The target was the sporulation initiation factor Spo0A C-terminal domain-containing protein from Lachnospiraceae.

Target sequence: MHTKDRIIRQFGITSKYKGYRYLLDAIHIAAENYDECLKVTKDIYPVIAHKYGVTKVSVERDIRTVIEKCWDNNKAYLQELSGYKLSRCPSNSEFIDIIAYKVYCSK

Starting nanobody, numbered sequentially: QLQLVESGGGLVQAGGSLRLSCTASGSYAYAGWFRQGPGKEREFVAYINDDGSLTYYADSVKGRFTISRDNAKNTLYLQMNSLKSEDTAVYYCAADTDWDGYEYRVWGKGTRVTVSS

In silico complex, binder last:
Amino acid sequence: MHTKDRIIRQFGITSKYKGYRYLLDAIHIAAENYDECLKVTKDIYPVIAHKYGVTKVSVERDIRTVIEKCWDNNKAYLQELSGYKLSRCPSNSEFIDIIAYKVYCSK
Amino acid sequence: QLQLVESGGGLVQAGGSLRLSCTASGSYAYAGWFRQGPGKEREFVAYINDDGSLTYYADSVKGRFTISRDNAKNTLYLQMNSLKSEDTAVYYCAADTDWDGYEYRVWGKGTRVTVSS
Repeated sequence: MHTKDRIIRQFGITSKYKGYRYLLDAIHIAAENYDECLKVTKDIYPVIAHKYGVTKVSVERDIRTVIEKCWDNNKAYLQELSGYKLSRCPSNSEFIDIIAYKVYCSK
Repeated sequence: QLQLVESGGGLVQAGGSLRLSCTASGSYAYAGWFRQGPGKEREFVAYINDDGSLTYYADSVKGRFTISRDNAKNTLYLQMNSLKSEDTAVYYCAADTDWDGYEYRVWGKGTRVTVSS
């Protein structure tokens, strides 16, 4: 099981969410290119939209839904991963960066 | 309306190589390759962004296939090395035009690749 999959499972999120696969792909792309400081809207969402034949808006929305569920299920774990206090559910970009950094460092 | 024409498909022995080309009638932004094997759904193969600085591959082809583009020729390429029987499929190029807030995709007609064992 890849590191990103193991981490996301700790939030109680599985493939039943449409955005689950989008989120995993987004984390993968971000981690593989971590030193390039990719932008989610410009660089990441288009890859996923192209891969799955959906719109960038749908990708963003479906990822947002999953991230909010991760926050609702286990915000303490997300704060542990980030290493800083999170007073609210992070943006898609911030969430992806938090997890991508862990994946990037585990290589 | 943007049109895409694939070429380069054919019969090749396992372990062999082929290079596919996709020539566009005009410029496009993001592009990629998909394939459909016998009795299977169309699946993603590779993606390239507008200037070629970012590529992304399906796990099944990573390390064996390379996507590239020549924007001066409006042409997309897929270099396929170390071909396996599982790579047998009709290969389609797909391109997204550059636009804000709405995506639509143009597909080529496909080019057939057969990998014999």

All structures, and every gain or loss in binding, were computed rather than measured.

## Variant 1

Binder tyrosine 30 was changed to phenylalanine, glycine 32 to glutamate and aspartate 96 to glutamate. Tyr30 had rested on target Pro46, while Asp96 and the Gly32 backbone hydrogen-bonded to target His50. Next to the starting design, the initial reference, the variant was predicted to bind far worse. No reliable pose emerged, so contacts could not explain the loss.

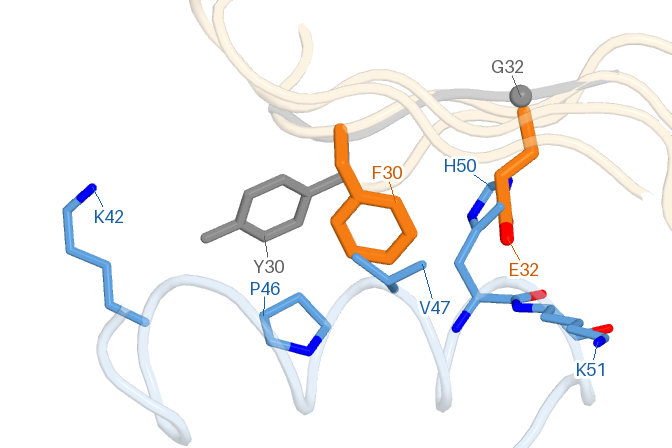
Tyrosine 30 to phenylalanine and glycine 32 to glutamate on the reference pose, with old side chains gray, new ones orange and target residues, including Pro46 and His50, blue. These views use one predicted model apiece and draw its polar contacts as dashes; the discussion ignores those that don't recur across predictions.

## Variant 2

Binder tyrosine 56, which hydrogen-bonded to target Asp25 and lay against His28, Ile29 and Val47, became threonine. The modeled complex was greatly destabilized. Its geometry was uncertain, but threonine was probably too short to cover this largely nonpolar patch.

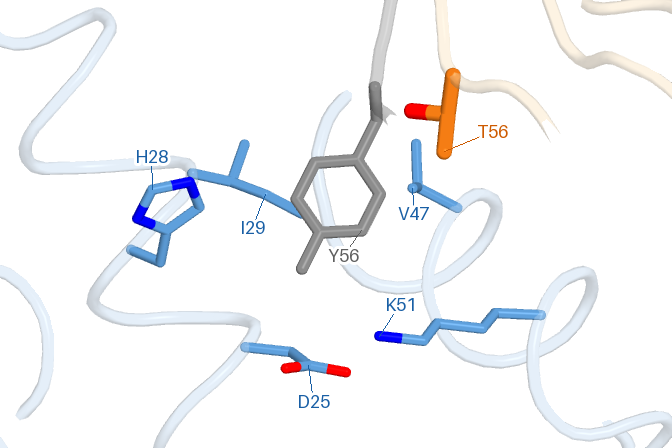
Tyrosine 56 to threonine, near target Asp25, His28, Ile29 and Val47.

## Variant 3

Binder tyrosine 47 went to arginine and aspartate 96 to threonine. Tyr47 had covered target Pro46, Val47 and His50, and Asp96 had hydrogen-bonded to that histidine. In the prediction, the variant performed much worse than the reference. It could not be placed with confidence; a charge over the nonpolar proline and valine may have contributed.

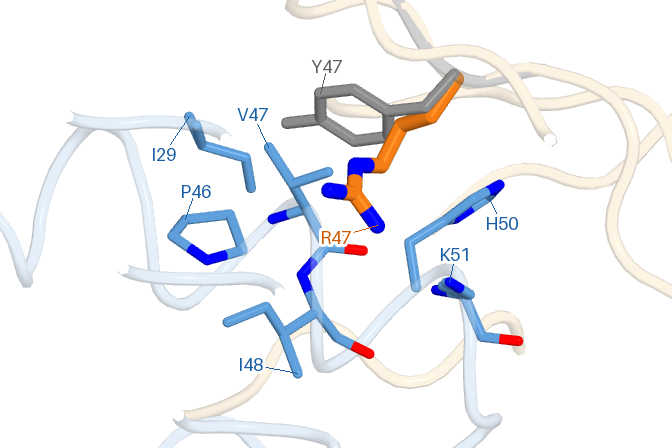
Tyrosine 47 to arginine on the reference pose, with target Pro46, Val47 and His50.

## Variant 4

Binder glycine 32 was changed to leucine, leucine 54 to phenylalanine and tyrosine 56 to threonine. The originals had contacted target His50, Asp43 and the patch around Ile29, respectively. Predicted affinity was severely compromised, and no dependable pose was found. Thr56 had been damaging alone, so little could be learned about its companions.

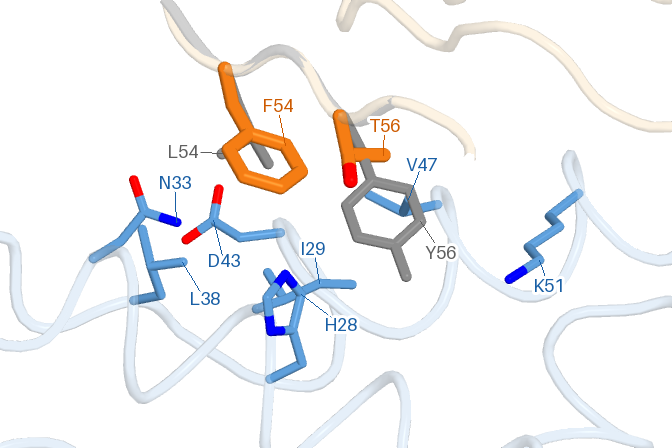
Leucine 54 to phenylalanine and tyrosine 56 to threonine on the reference pose, with target Ile29, Asp43 and Val47.

## Variant 5

Binder glycine 32 went to histidine, glycine 101 to phenylalanine and arginine 105 to serine. Gly101 had lacked a steady contact, while the Gly32 backbone hydrogen-bonded to target His50, and Arg105 to both Ala49 and His50. Compared with the reference, the variant was expected to bind worse.

His32 met target Pro46, Val47 and His50, and Phe101 reached target Thr41, Tyr45, Lys56, Val57 and Glu60. However, the pose shifted, Ser105 lacked arginine's bonds to the target backbone, and binder Tyr47 left target Pro46 and His50. The added contacts apparently did not repay those lost.

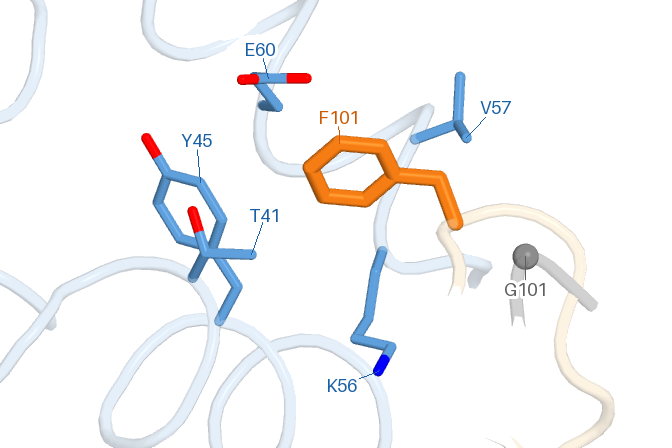
Glycine 101 to phenylalanine, with target Thr41, Tyr45, Lys56, Val57 and Glu60.

## Variant 6

Binder tyrosine 47 was changed to lysine, leucine 54 to phenylalanine and glycine 101 to alanine. Tyr47 had covered target Pro46, Val47 and His50, Leu54 had touched target Asp43, and Gly101 had no regular partner. When these substitutions were modeled, the complex was strongly destabilized. No trustworthy pose remained, although a charge replacing the ring at 47 was again a plausible cause.

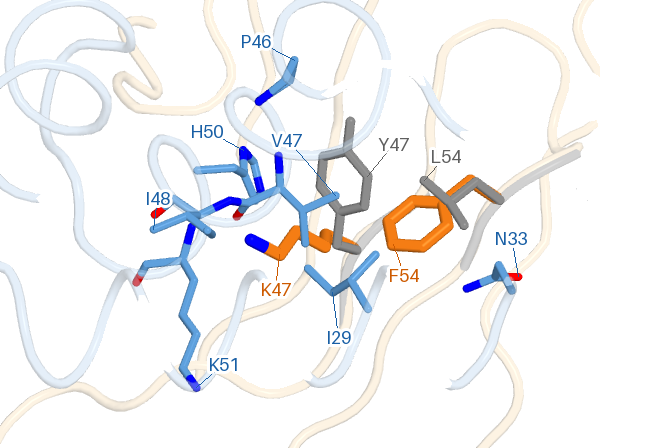
Leucine 54 to phenylalanine and tyrosine 47 to lysine on the reference pose, with target Asn33, Pro46 and His50.

## Variant 7

Binder serine 53 went to threonine, leucine 54 to phenylalanine and aspartate 96 to histidine. Ser53 had made no lasting contact, Leu54 had touched target Asp43, and Asp96 had hydrogen-bonded to target His50. The variant was computed to perform better than the reference, and replaced it.

Phe54 lay against target Asn33 and Leu38, His96 both bonded to and packed against target His50, and Thr53 stayed free. Binder Tyr30 and Phe44 also gained contact with His50, though Gly32 and Arg105 each lost a hydrogen bond to it. Better ring packing probably helped, but no single substitution could be credited.

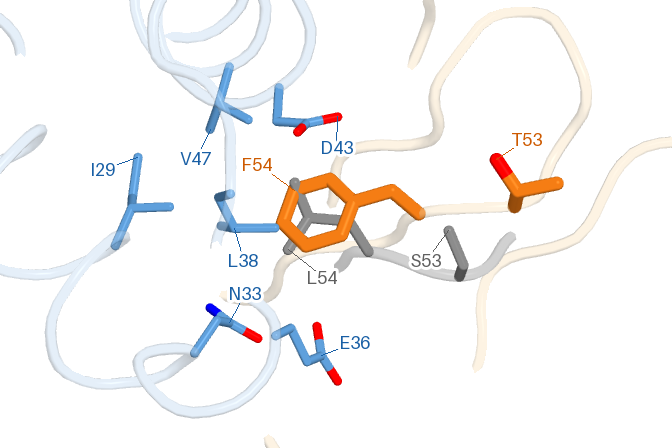
Leucine 54 to phenylalanine and serine 53 to threonine, near target Asn33, Leu38 and Asp43.

## Variant 8

Binder phenylalanine 54, resting on target Asn33 and Leu38, was changed to glutamine. This sharply reduced the predicted affinity. Gln54 hydrogen-bonded to target Asp43 instead, and the salt bridge from binder Lys62 to target Glu32 disappeared. A polar bond seemed a poor exchange for the ring's packing.

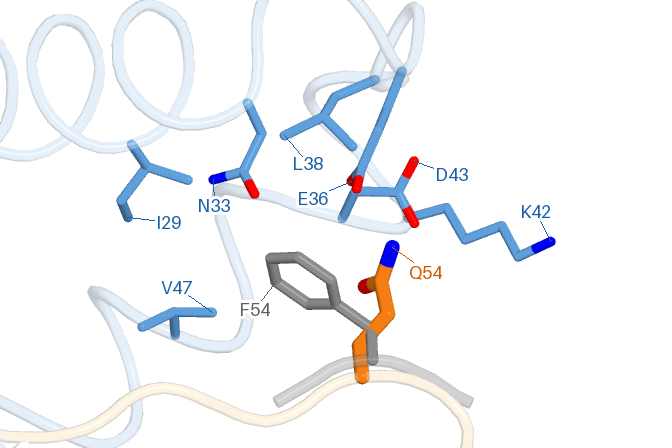
Phenylalanine 54 to glutamine, with target Asn33, Leu38 and Asp43.

## Variant 9

Binder phenylalanine 54 went to isoleucine, histidine 96 to tyrosine and arginine 105 to leucine. Phe54 had touched target Asn33 and Leu38, and the other two had hydrogen-bonded to target His50. Beside the reference, the variant was predicted to bind much more weakly. Without a credible pose, the cause stayed unresolved.

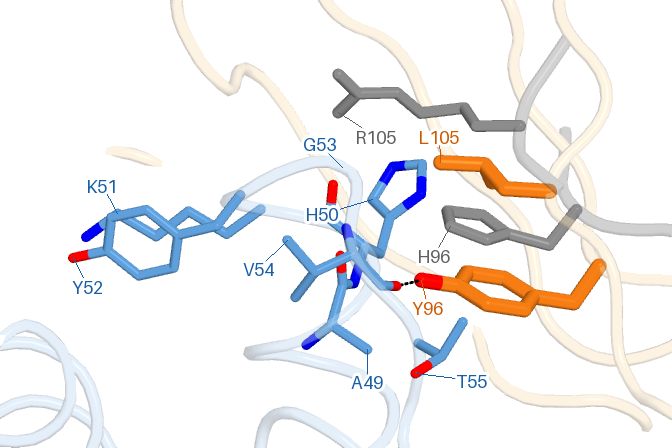
Histidine 96 to tyrosine and arginine 105 to leucine, near target Ala49, His50 and Gly53.

## Variant 10

Binder phenylalanine 54 was changed to methionine and glutamate 103 to isoleucine. Phe54 had met target Asn33 and Leu38; Glu103 had touched target Thr55 and bonded to the Lys56 backbone. The modeled complex was destabilized. Met54 only grazed target Ile29, Asp43 and Val47, and Ile103, whose side chain cannot hydrogen-bond, lost steady contact. Either loss could have been responsible.

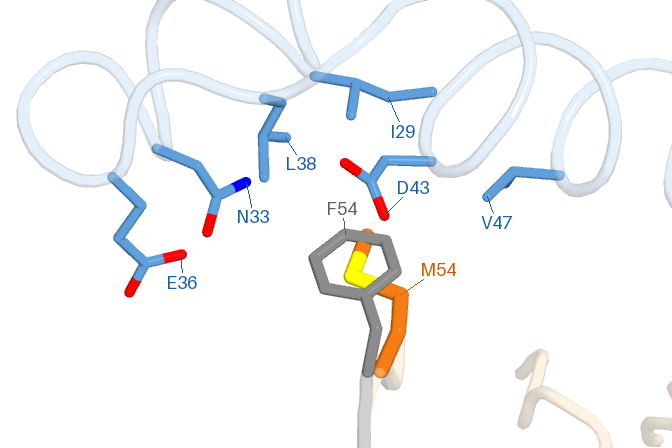
Phenylalanine 54 to methionine, with target Ile29, Leu38, Asp43 and Val47.

## Variant 11

Binder alanine 94, in faint contact with target His50, became serine. The variant performed worse than the reference in the calculation. Ser94 remained marginal, but binder His96 lost its hold on target His50, and binder Lys62 its salt bridge. The added hydroxyl may have disturbed the arrangement around the target histidine.

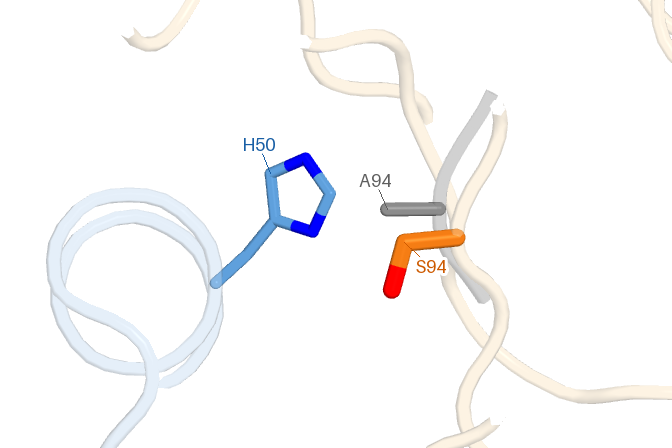
Alanine 94 to serine, beside target His50.

## Variant 12

Binder alanine 31 went to serine, tyrosine 47 to glutamate and alanine 94 to leucine. Both alanines had brushed target His50, which Tyr47 covered along with Pro46 and Val47. Together, the substitutions gave a far lower computed affinity. The pose was undetermined; a buried charge at 47 or crowding at 94 were possible reasons.

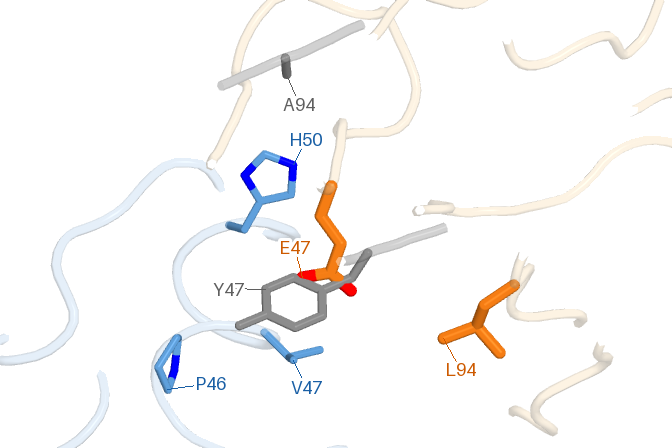
Tyrosine 47 to glutamate and alanine 94 to leucine, with target Pro46, Val47 and His50.

## Variant 13

Binder tyrosine 56, now hydrogen-bonded to target His28 and lying across His28, Ile29 and Val47, was changed to serine. Relative to the reference, predicted binding was far worse. Ser56 scarcely reached Val47, although binder Phe54 gained contact there. As with threonine, a small hydroxyl-bearing residue apparently could not replace the ring.

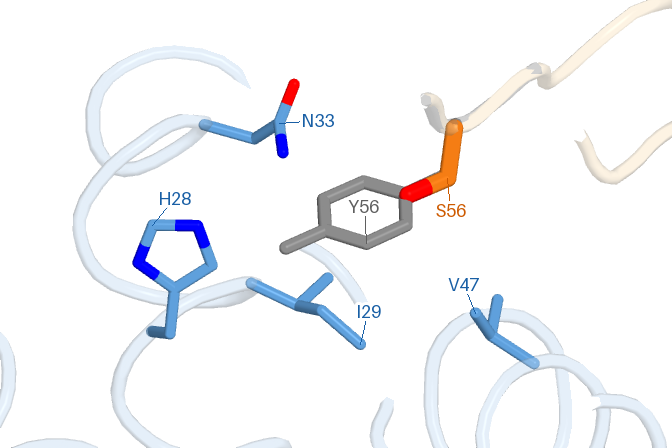
Tyrosine 56 to serine, near target His28, Ile29 and Val47.

## Variant 14

Binder tyrosine 30 went to histidine, alanine 94 to tryptophan and arginine 105 to glutamate. Tyr30 had rested on target Pro46, His50 and Lys56; Ala94 had grazed His50, and Arg105 had bonded to its backbone. In the model, the complex was severely destabilized and had no well-defined pose. Bulk at 94 or the loss of a hydrogen-bond donor at 105 might have contributed.

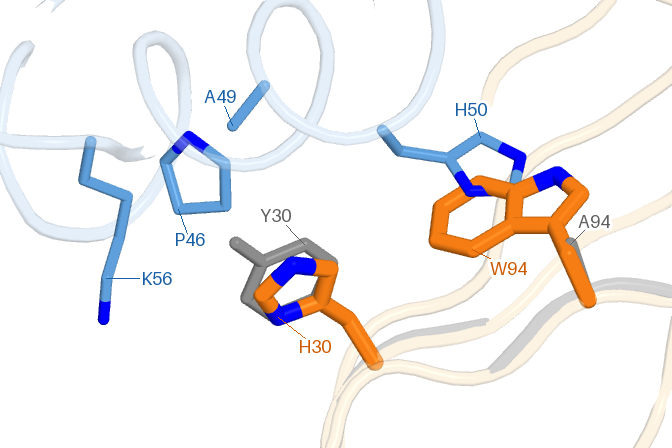
Tyrosine 30 to histidine and alanine 94 to tryptophan on the reference pose, with target Pro46, His50 and Lys56.

## Variant 15

Binder tyrosine 30 was changed to tryptophan, histidine 96 to asparagine and arginine 105 to threonine. All three had contacted target His50, with Tyr30 also reaching Pro46 and Lys56. The variant was predicted to perform worse than the reference. Trp30 kept tyrosine's partners, whereas Asn96 and Thr105 had no stable contacts, suggesting that these smaller residues fell short of the target.

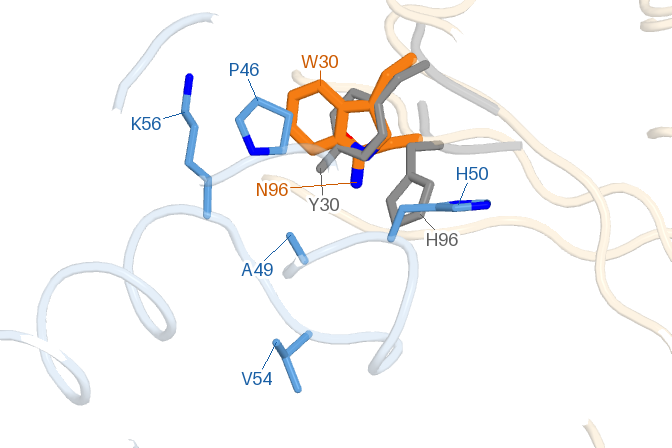
Tyrosine 30 to tryptophan and histidine 96 to asparagine, near target Pro46, His50 and Lys56.

## Variant 16

Binder tyrosine 30 and phenylalanine 54 both went to leucine. The first had touched target Pro46, His50 and Lys56, the second Asn33 and Leu38. The expected affinity was compromised. Leu30 disengaged and Leu54 fell back on target Asp43, so hydrophobicity without a ring's reach seemed insufficient at one or both sites.

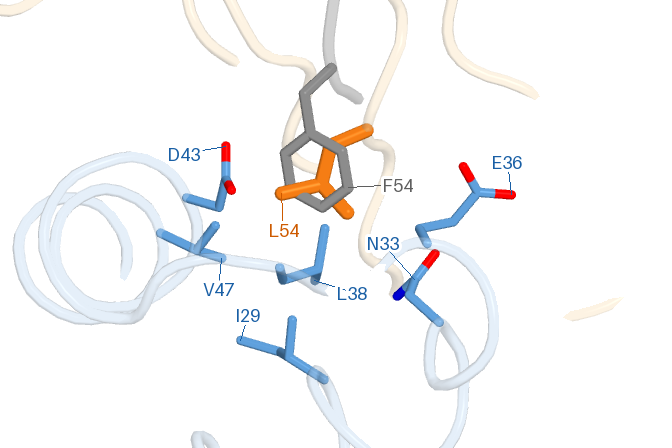
Phenylalanine 54 to leucine, with target Asn33, Leu38 and Asp43.

## Variant 17

Binder tyrosine 47, lying over target Pro46, Val47 and His50, was changed to phenylalanine. Next to the reference, the variant was predicted to bind better, and it was carried forward. Phe47 kept the same partners, and binder Phe54 added target Asp43. Only a hydroxyl had been removed, suggesting that this site preferred a wholly nonpolar ring, which costs less to withdraw from water.

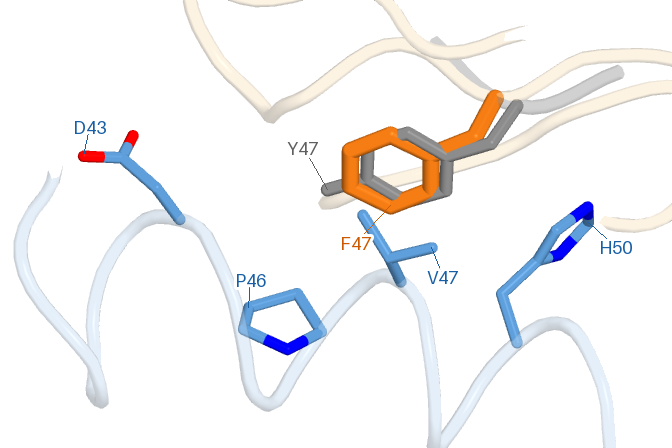
Tyrosine 47 to phenylalanine, with target Asp43, Pro46, Val47 and His50.

## Variant 18

Binder alanine 31 went to glycine and tyrosine 56 to tryptophan. Ala31 had brushed target His50; Tyr56 had hydrogen-bonded to target His28 and covered Ile29 and Val47. When the pair was modeled, the complex was stabilized, and this became the reference.

Trp56 spread across target His28, Ile29, Glu32 and Val47. Binder Thr53 gained a hydrogen bond to target Lys42, and His96 reached target Ala49. The broader ring plausibly outweighed tyrosine's lost bond, though Gly31 may also have helped.

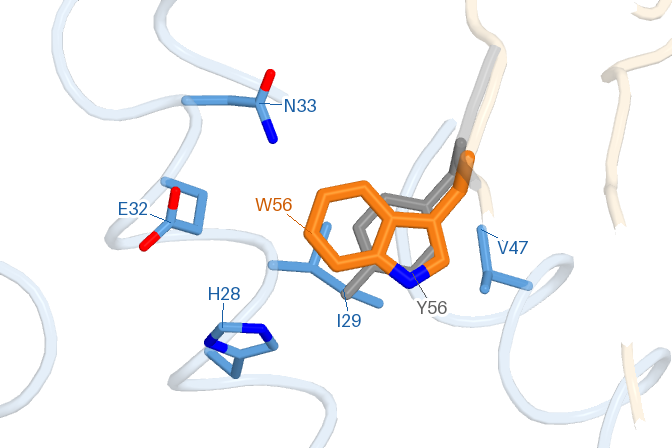
Tyrosine 56 to tryptophan, with target His28, Ile29, Glu32 and Val47.

## Variant 19

Binder phenylalanine 47 was changed to tyrosine, phenylalanine 54 to valine and tryptophan 56 to tyrosine. These rings had surrounded target Val47, with Phe54 also touching Ile29, Leu38 and Asp43. The variant's computed performance fell far below that of the reference.

Tyr47 kept the existing contacts, but Val54 merely skimmed target Asp43 and Tyr56 covered only target Ile29 and Val47. Binder Asp51 and Thr53 both released target Lys42. Reduced packing and these lost polar links probably combined.

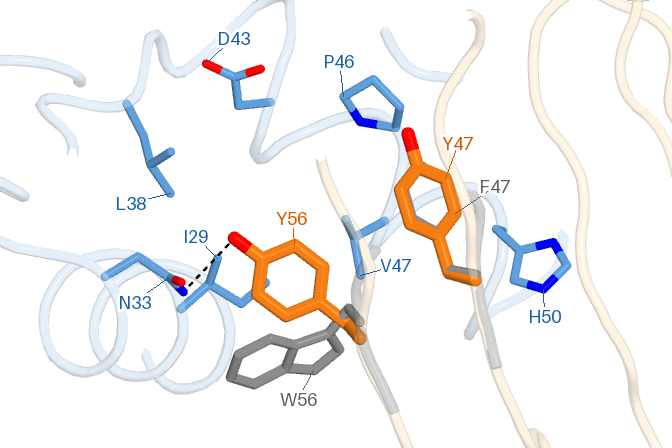
Tryptophan 56 to tyrosine and phenylalanine 47 to tyrosine, near target Ile29, Pro46, Val47 and His50.

## The final design

Variant 18 was the best overall, predicted to bind far better than the starting nanobody. It carried alanine 31 to glycine, tyrosine 47 to phenylalanine, serine 53 to threonine, leucine 54 to phenylalanine, tyrosine 56 to tryptophan and aspartate 96 to histidine.

Final sequence: QLQLVESGGGLVQAGGSLRLSCTASGSYAYGGWFRQGPGKEREFVAFINDDGTFTWYADSVKGRFTISRDNAKNTLYLQMNSLKSEDTAVYYCAAHTDWDGYEYRVWGKGTRVTVSS

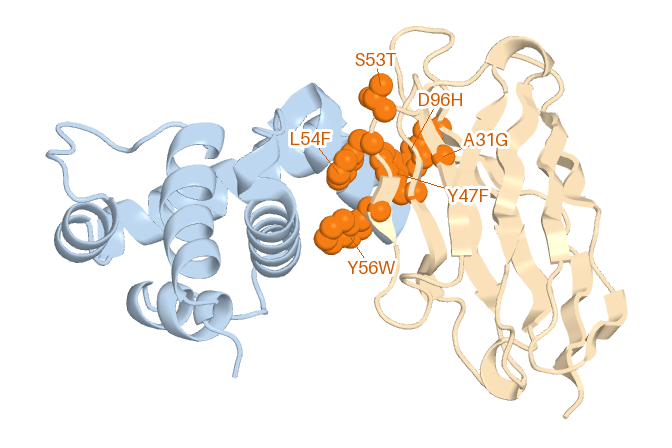
The final complex, with the target pale blue, the binder pale orange and side chains differing from the start as orange spheres.

## What the predictions favored

The predictions favored aromatic coverage of the target helix bearing Pro46, Val47 and His50, and of the neighboring patch around Ile29. Single substitutions supported rings at binder positions 47, 54 and 56, and the best combination was Phe47, Phe54 and Trp56.

Target His50 was the other focus, enclosed by binder Tyr30, Phe34, Phe44, Phe47 and His96, with small, nonpolar Ala94 nearby. Polar links completed the interface, though none was tested alone: binder Asp51 and Thr53 engaged target Lys42, while binder Glu103 and Arg105 reached the target backbone at Lys56 and His50.

The predictions argued most directly against small polar residues at binder position 56, glutamine at 54 and serine at 94. Combined substitutions also cautioned against charge at 47, aliphatic residues at 54, larger ones at 32 or 94, and shorter ones at 105. New contacts were a poor bargain when they displaced the rings already seated on the target.